How does a small protein hold on to a helical surface where nonpolar side chains lie among charged ones? Leucine, isoleucine and methionine are favorable to bury, but covering the arginines and glutamates beside them strips away water, a cost that polar partners must repay. This is the problem posed by our site on the nucleoid-associated protein YbaB from Actinomycetes. Every structure and binding outcome here is a computational prediction, and none comes from an assay.

The target sequence is: MVEALGRTPEEIRQTLRKQMAEAEKRASDARELVDLIKNAKASGFDSRREVEVEVDPDGRLVKLSIDDEALEDADARDVEDAIMEAYADAGRNMRDYIHRQTTERFGDDGGTLKDYLTNLDANLGSLGR

The starting design, an 81-residue minibinder with three helices, is: SDEIESRVVRAKERTTRQKGLRPLLLEVASNPDNIKEAERLAEEVDEEFPDASDDVRDTIKEVLQEFIEEAKELRKKILAQ

In silico complex, binder last:
């Protein structure tokens, strides 16, 4: 039983309108989130902060920077390990960014974007491995 | 990519709108004036949601019309009992 027994037809109309408007606001919030994610970049570093990697939301490497001093006496394996570590860190930072932006707009429920966000999370979780 | 994501968002929000209306179904079906007000809202969607895109307004119209038809069908069953 609907709690509002005895509502006037005008009150019913306003409730119907409100339900339609709430769905529109969620759709607008979802579009804003998608646009924000598509333009995002995140940086990551190795533990010594000698290598920086920047990634986009698809996990593409968009920037790589290696401190010249880090190359003194380092063998190739050390540099390779640092790159992979920085890449994994960038992936984690992008995942954290997306999570915060999603939570700000939808709480713990991704709403209509749940499948999209789950796919991004899975891809970003594999970086540097 | 933007077009595909937009279609997915609208399709899922159609379901959300349908679910938001379901608790009202019995109350709307129980009074023919409520059905008439729902019909009037469906006719006035363009005026009531002027900032929405044409596709979103069309979705709202379709959801409201489906709800109205469900309410009319339920009312027929109530009156038959």
């Amino acid at each position: 039983m609907v709690e509002a027994l005895g509502r006037t037809p005008e009150e019913i109309r306003q409730t119907l309108r409100k339900q339609m408007a709430e769905a529109e606001k969620r759709a607008s919030d979802a579009r804003e989130l998608v646009d924000l994610i598509k333009n995002a970049k995140a940086s990551g570093f190795d533990s010594r902060r000698e290598v920086e990697v920047e990634v986009d939301p698809d996990g593409r490497l968009v920037k790589l920077s290696i401190d010249d001093e880090a190359l003194e006496d380092a063998d190739a394996r050390d540099v390779e390990d640092a790159i992979m570590e920085a890449y994994a860190d960038a992936g984690r930072n992008m995942r954290d960014y997306i999570h915060r932006q999603t939570t700000e707009r939808f709480g713990d429920d991704g709403g209509t974007l749940k499948d999209y966000l789950t796919n991004l999370d899975a891809n970003l979780g594999s970086l540097g491995r | 990519s933007d077009e595909i994501e937009s279609r997915v968002v609208r399709a899922k929000e159609r379901t959300t709108r349908q679910k938001g209306l379901r608790p009202l179904l019995l109350e709307v079906a129980s009074n023919p004036d409520n059905i008439k007000e729902a019909e009037r809202l469906a006719e006035e969607v363009d005026e009531e949601f002027p900032d929405a895109s044409d596709d979103v307004r069309d979705t709202i119209k379709e959801v409201l019309q489906e709800f109205i038809e469900e309410a009319k069908e339920l009312r027929k069953k109530i009156l038959a009992q």

Each round makes one or two replacements in the template, meaning the best binder so far, and compares the variant with it.

In round 1, editing the binder by p.Glu37Met and p.Phe49Asp is predicted to make it bind much less strongly. In the template, binder Glu37 rests on target Pro9, and the loop residue Phe49 covers target Arg17, Met20 and Ala21. The variant cannot be placed reliably, so its contacts are unknown. Trading an aromatic ring for a carboxylate beside methionine is plausibly costly, though neither replacement is tested alone.

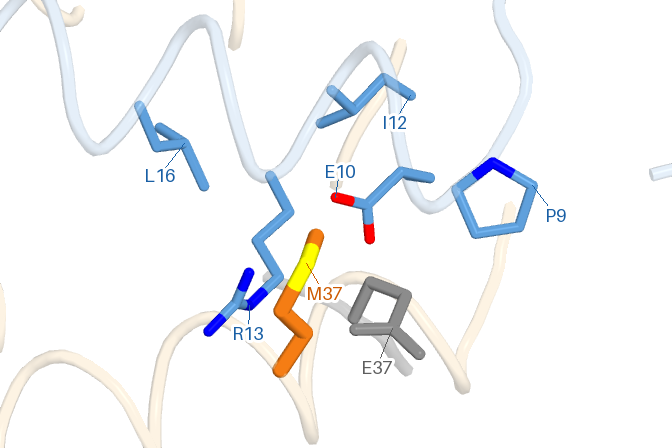
The p.Glu37Met replacement near target Pro9 and Glu10, with the old side chain gray, the new one orange and target residues blue. These views use one predicted model apiece and draw its polar contacts as dashes; a bond that most other predictions lack is treated as absent in the text.

Round 2, p.Glu27Ile with p.Val56Asn, versus the template: weaker predicted binding. Binder Glu27 originally forms a salt bridge with target Arg7 and touches Ile12, while binder Val56 grazes target Glu24. No dependable complex emerges. Either the missing charge or asparagine's poor fit to a helix could contribute.

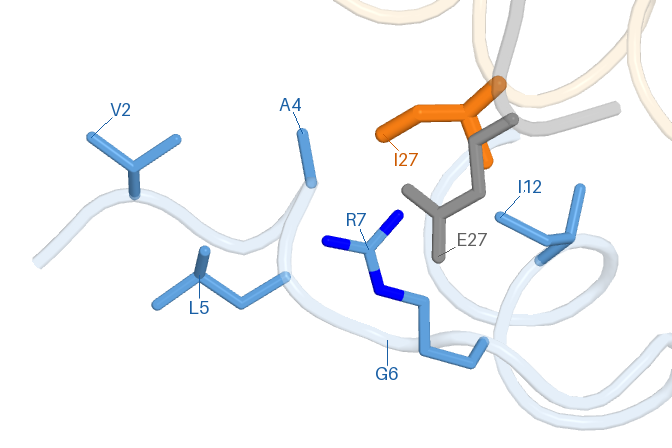
The p.Glu27Ile replacement beside target Arg7 and Ile12.

As I read the prediction for round 3, p.Leu24Gln with p.Arg40Glu is a large loss for binding. The template's Leu24 lies against target Thr15 and Leu16, and its Arg40 pairs with target Glu10 while sitting near Arg13. The new arrangement is uncertain, but a polar amide may suit that leucine poorly, and the reversed charge may repel target Glu10.

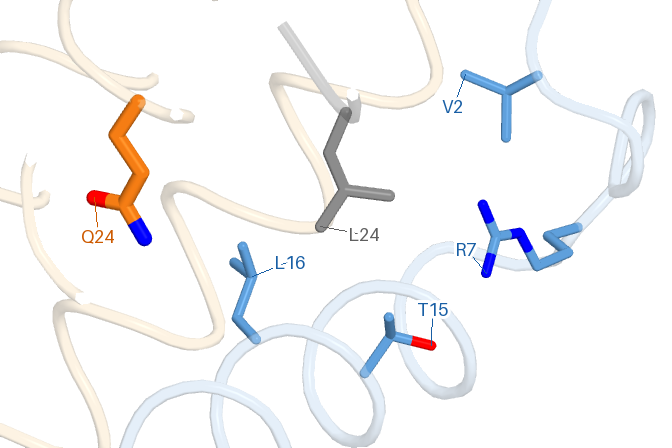
The p.Leu24Gln replacement, overlaid on the earlier design's pose, with target Thr15 and Leu16.

If the binder takes p.Asp33Glu and p.Phe49Leu, as in round 4, it is expected to bind less strongly. Binder Asp33 starts against target Pro9, and binder Phe49 over the patch around target Met20. The variant has no trustworthy bound structure. Leucine keeps the nonpolar character, so if position 49 is responsible, the ring's size or shape probably matters too.

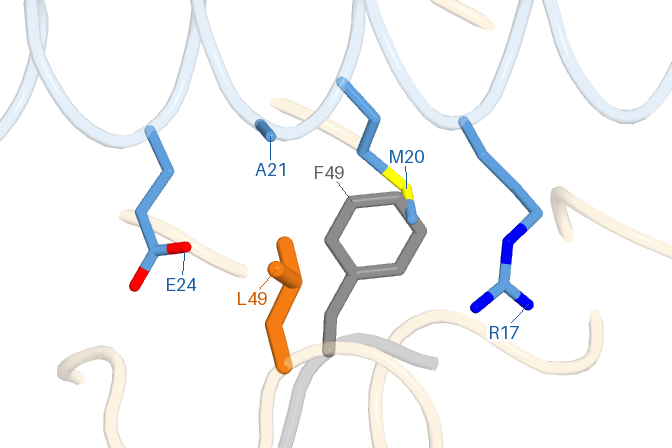
The p.Phe49Leu replacement among target Arg17, Met20 and Ala21.

Round 5, p.Asp2Gln with p.Ala38Phe, against the template: much weaker computed binding. Binder Asp2 has a salt bridge to target Lys38 that a neutral amide cannot keep, and binder Ala38 only brushes target Leu16. With no reliable placement to inspect, we can only suspect that the lost charge or crowding by the ring is responsible.

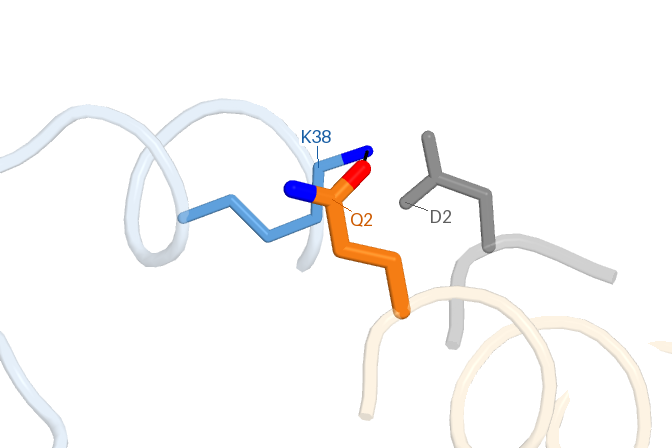
The p.Asp2Gln replacement next to target Lys38.

I read round 6, p.Leu41Asp with p.Val56Lys, as a large predicted loss. The template's Leu41 nestles among target Arg13, Leu16 and Arg17, whereas its Val56 hardly reaches the target. Aspartate might seem a match for those arginines, but it would put a charge against leucine and remove nonpolar surface. That remains an inference, since the variant's position is unresolved and the lysine may also hurt.

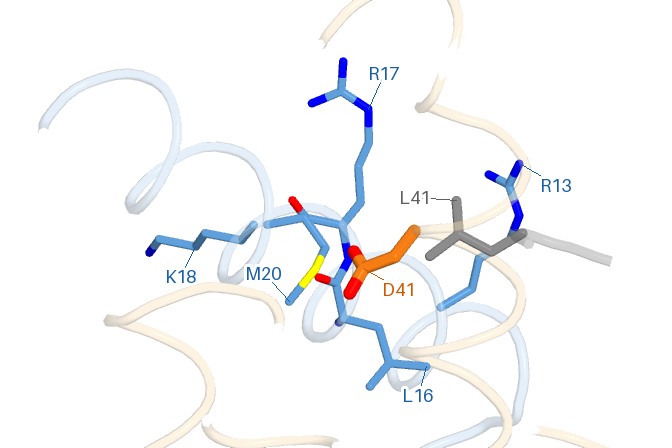
The p.Leu41Asp replacement, overlaid on the earlier design's pose, with target Arg13, Leu16 and Arg17.

With p.Ala38Asn alone, in round 7, the binder is predicted to bind less strongly. The alanine's contact with target Leu16 is marginal, yet replacing it leaves no convincing complex. Taken with the phenylalanine variant, this suggests that position 38 has room only for a small side chain.

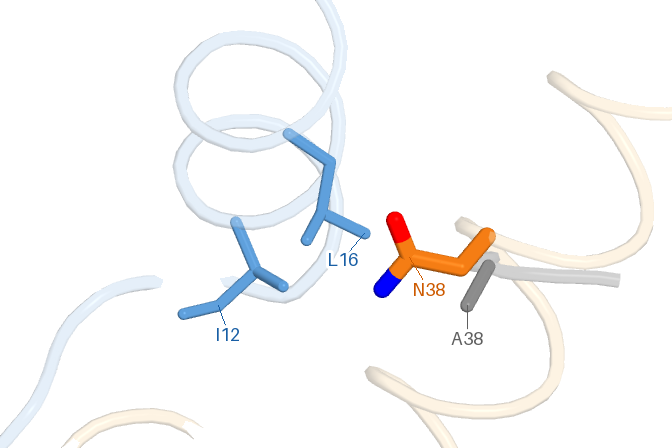
The p.Ala38Asn replacement, overlaid on the earlier design's pose, near target Ile12 and Leu16.

Round 8, p.Ser1Asp with p.Glu27Arg, versus the template: much weaker modelled binding. Binder Ser1 merely skims target Lys38, while binder Glu27 pairs with target Arg7. Turning that attraction into repulsion is a reasonable explanation, although the variant's geometry is uncertain and the two effects cannot be separated.

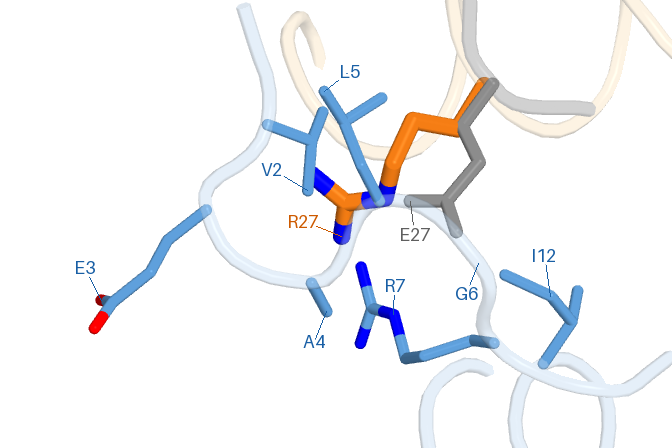
The p.Glu27Arg replacement, overlaid on the earlier design's pose, with target Arg7 and Ile12.

The way I see round 9, p.Leu24Trp with p.Glu48Asn is a non-event for predicted binding. Binder Trp24 keeps the leucine's contacts with target Thr15 and Leu16 and also reaches Arg7. Binder Asn48 still touches target Arg17 but gives up the glutamate's salt bridges to Arg13 and Arg17. Added packing may offset lost charge pairing, or both may matter little.

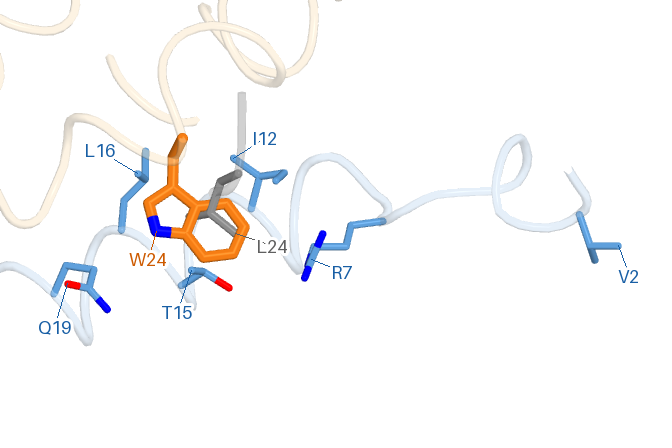
The p.Leu24Trp replacement among target Arg7, Thr15 and Leu16.

Given p.Lys12Ala in round 10, the binder is expected to bind about as strongly. The lysine scarcely meets target Thr112, and the alanine scarcely meets target Ala30 and Leu113, so neither seems to contribute much. The starting design is still the template.

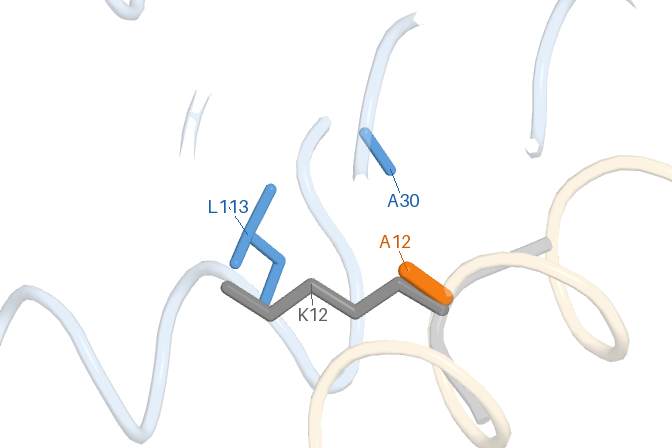
The p.Lys12Ala replacement near target Ala30 and Leu113, with the old binder overlaid on the new pose.

Round 11, p.Lys12Val with p.Glu13Ala, versus the template: stronger predicted binding. Binder Val12 now sits against target Arg26 and Ala27, while binder Ala13 loses the glutamate's contact with target Ala27. Elsewhere, binder Phe49 reaches target Glu24 and binder Val56 reaches target Ala27. Valine may supply compact packing that neither lysine nor alanine offers, but the credit belongs to the pair. Both replacements enter the template.

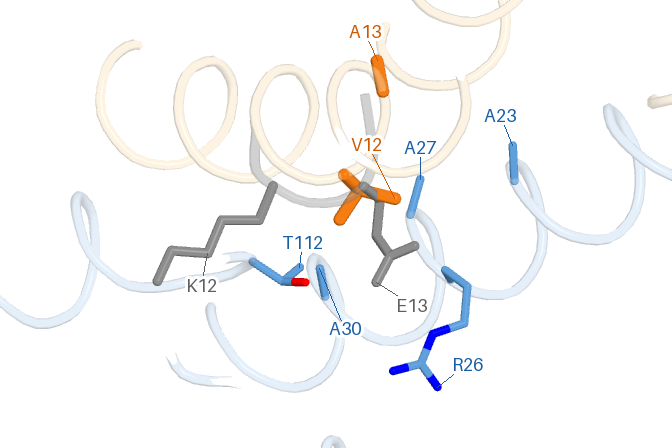
The p.Lys12Val and p.Glu13Ala replacements near target Arg26 and Ala27, with the old binder overlaid on the new pose.

To my eye, round 12, p.Glu27Val with p.Asn34Leu, makes no real difference to computed binding. Binder position 27 loses its salt bridge to target Arg7, while position 34 extends from target Ile12 onto Thr8 and Pro9. The bridge thus appears dispensable here, perhaps because the leucine compensates. Neither replacement is kept.

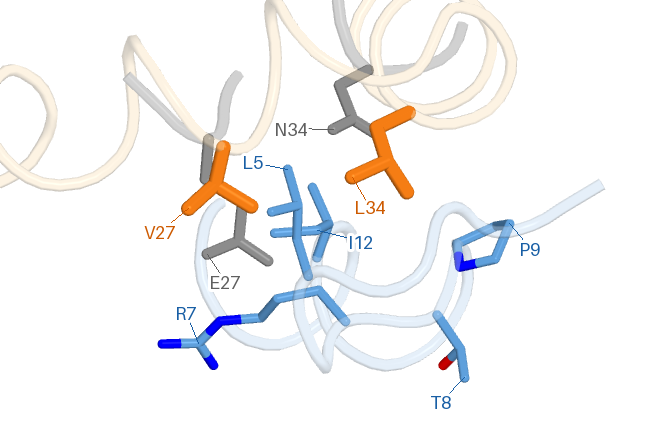
The p.Asn34Leu and p.Glu27Val replacements around target Arg7, Thr8, Pro9 and Ile12.

If round 13's p.Asp55Glu is made, the binder is predicted to bind about as strongly. In the current template, Asp55 forms a salt bridge with target Arg31, whereas the longer glutamate holds no lasting contact. Exposed ion pairs often yield little because water competes for both partners, which may apply here. Aspartate stays.

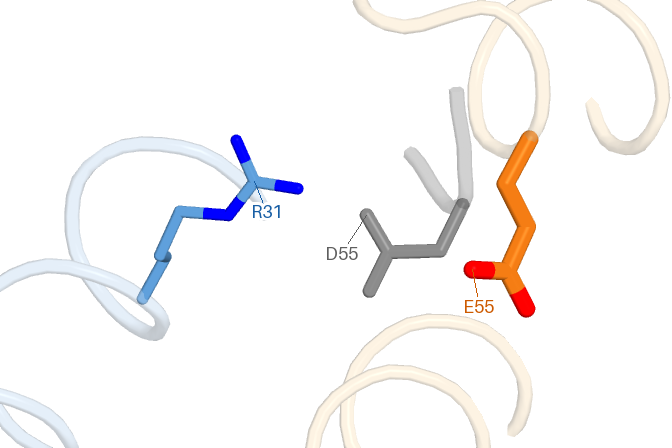
The p.Asp55Glu replacement beside target Arg31.

Round 14, p.Arg40Val, against the template: equivalent in predicted strength. Valine removes a positive charge near target Arg13 and only just touches that residue. Meanwhile binder Glu48 loses its salt bridge to the same arginine, possibly cancelling any relief. The template is unchanged.

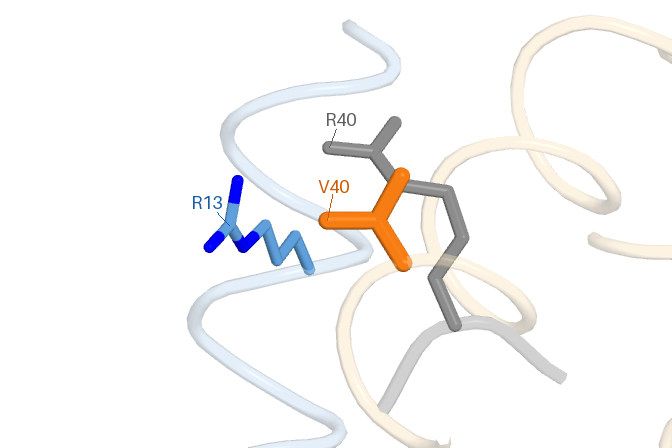
The p.Arg40Val replacement beside target Arg13.

I take round 15, p.Glu5Phe with p.Glu44Tyr, as a non-event for modelled binding. Binder position 5 exchanges salt bridges with target Arg31 and Lys38 for ring packing across Ala30, Arg31 and Val34. Binder position 44 loses its bridge to target Arg13 and finds no new partner. The trade seems roughly even, and it is not carried forward.

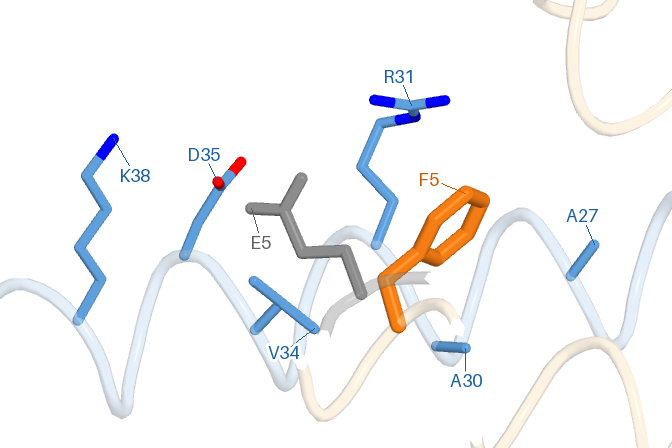
The p.Glu5Phe replacement among target Ala30, Arg31, Val34 and Lys38.

Edited by p.Arg17Leu in round 16, the binder is predicted to bind more strongly. Binder Arg17 touches the target in the starting design but has no stable contact in the current template. Leucine settles onto target Gln19, Met20 and Ala23, while binder Leu21 lets go of target Gln19 and Met20. This single replacement earns the credit, probably because leucine covers a largely nonpolar patch without burying a charge. It joins the template.

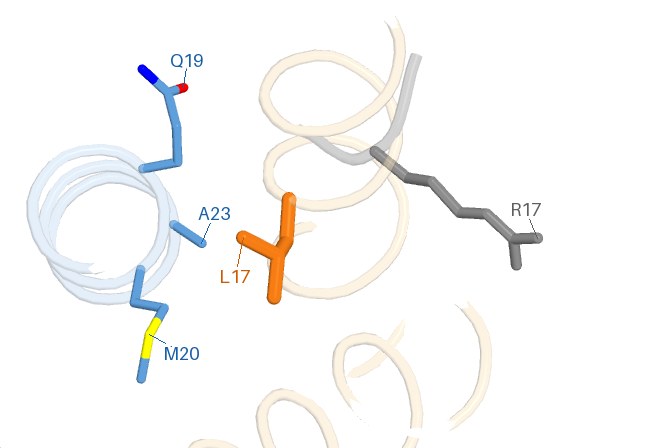
The p.Arg17Leu replacement with target Gln19, Met20 and Ala23.

Round 17, p.Ala11Pro with p.Ala13Ile, versus the template: stronger computed binding. Binder Ile13 rests on target Ala27, which the alanine only grazes, while Pro11 has less contact with target Thr112 than its predecessor. Binder Ile4 also gains target Val34 and Ile37. Proline usually disturbs helices, but here it may reposition the start of helix 1, or the isoleucine may simply outweigh its cost. Both replacements are kept.

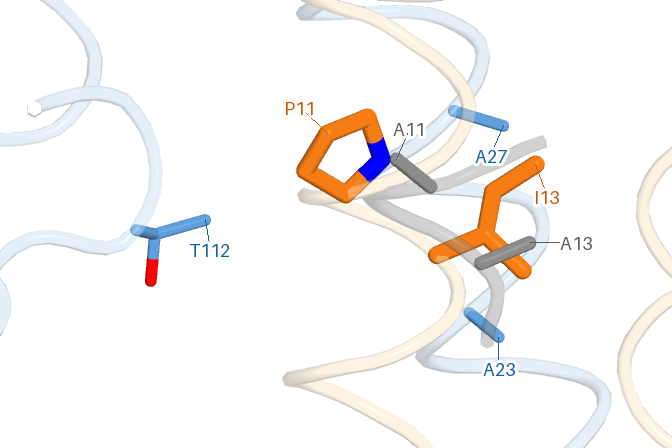
The p.Ala13Ile and p.Ala11Pro replacements with target Ala23, Ala27 and Thr112.

As I see it, round 18, p.Ile13Met with p.Gly20Asn, is a predicted loss for binding. Binder Met13 touches target Ala23 as well as Ala27, and binder Asn20 hydrogen-bonds to target Gln19, which glycine hardly reaches. However, binder Ile4, Thr16 and Leu24 part from target Ile37, Glu22 and Ile12, respectively. The longer side chains may shift the seating of helix 1, and the template stands.

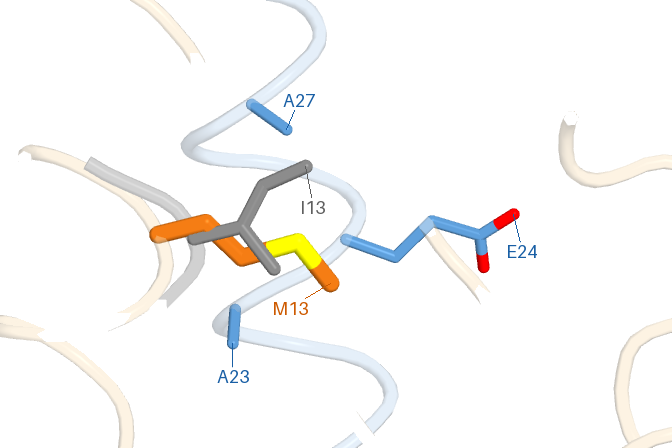
The p.Ile13Met replacement near target Ala23, Glu24 and Ala27.

If the binder receives p.Pro23Asn and p.Asn34Tyr, in round 19, it is expected to bind less strongly. Binder position 23 has no persistent target contact before or after. Binder Tyr34 keeps the contact with target Ile12, adds Arg7 and Pro9, and hydrogen-bonds to the target backbone at Arg7. A few contacts shift elsewhere, but they do not clearly explain the decline. Neither replacement is retained.

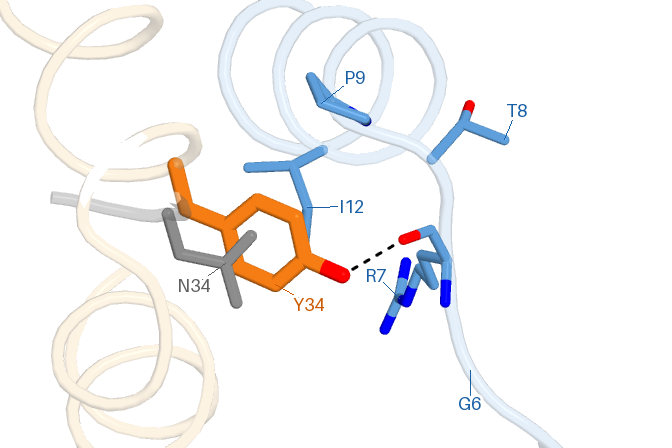
The p.Asn34Tyr replacement among target Arg7, Pro9 and Ile12.

The best design overall is the template from round 17, predicted to bind far better than the start. Its net replacements are p.Ala11Pro, p.Lys12Val, p.Glu13Ile and p.Arg17Leu, all in helix 1.

Its sequence is: SDEIESRVVRPVIRTTLQKGLRPLLLEVASNPDNIKEAERLAEEVDEEFPDASDDVRDTIKEVLQEFIEEAKELRKKILAQ

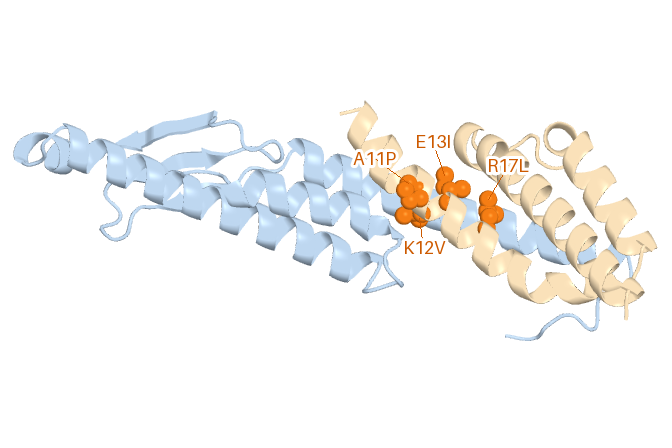
The whole final complex, with the target pale blue, the binder pale orange and side chains that differ from the start as orange spheres.

What, then, does this target want? The predictions favor an aliphatic face on binder helix 1. Leu17 covers target Met20 and Ala23, the only gain traced to a single replacement. Binder Val12 and Ile13, each introduced within a pair, meet the target around Ala30 and Ala27, and binder Ile4 and Val8 extend the face to target Val34 and Tyr116. Along the target stretch from Ile12 to Met20, the favored binder residues are a large nonpolar side chain at 24, leucine at 41, phenylalanine at 49 and a small residue at 38, though most of that evidence comes from paired replacements.

Around this core, binder Glu5, Glu27, Glu37, Glu48 and Asp55 meet the target's lysine and arginines, and several salt bridges can be traded away at little predicted cost. The predictions argue against polar or charged residues at binder positions 24, 41 and 49, extra bulk at 38, and probably a positive charge facing target Arg7. They favor compact nonpolar side chains that fit along the whole helix over longer ones that merely add local contacts.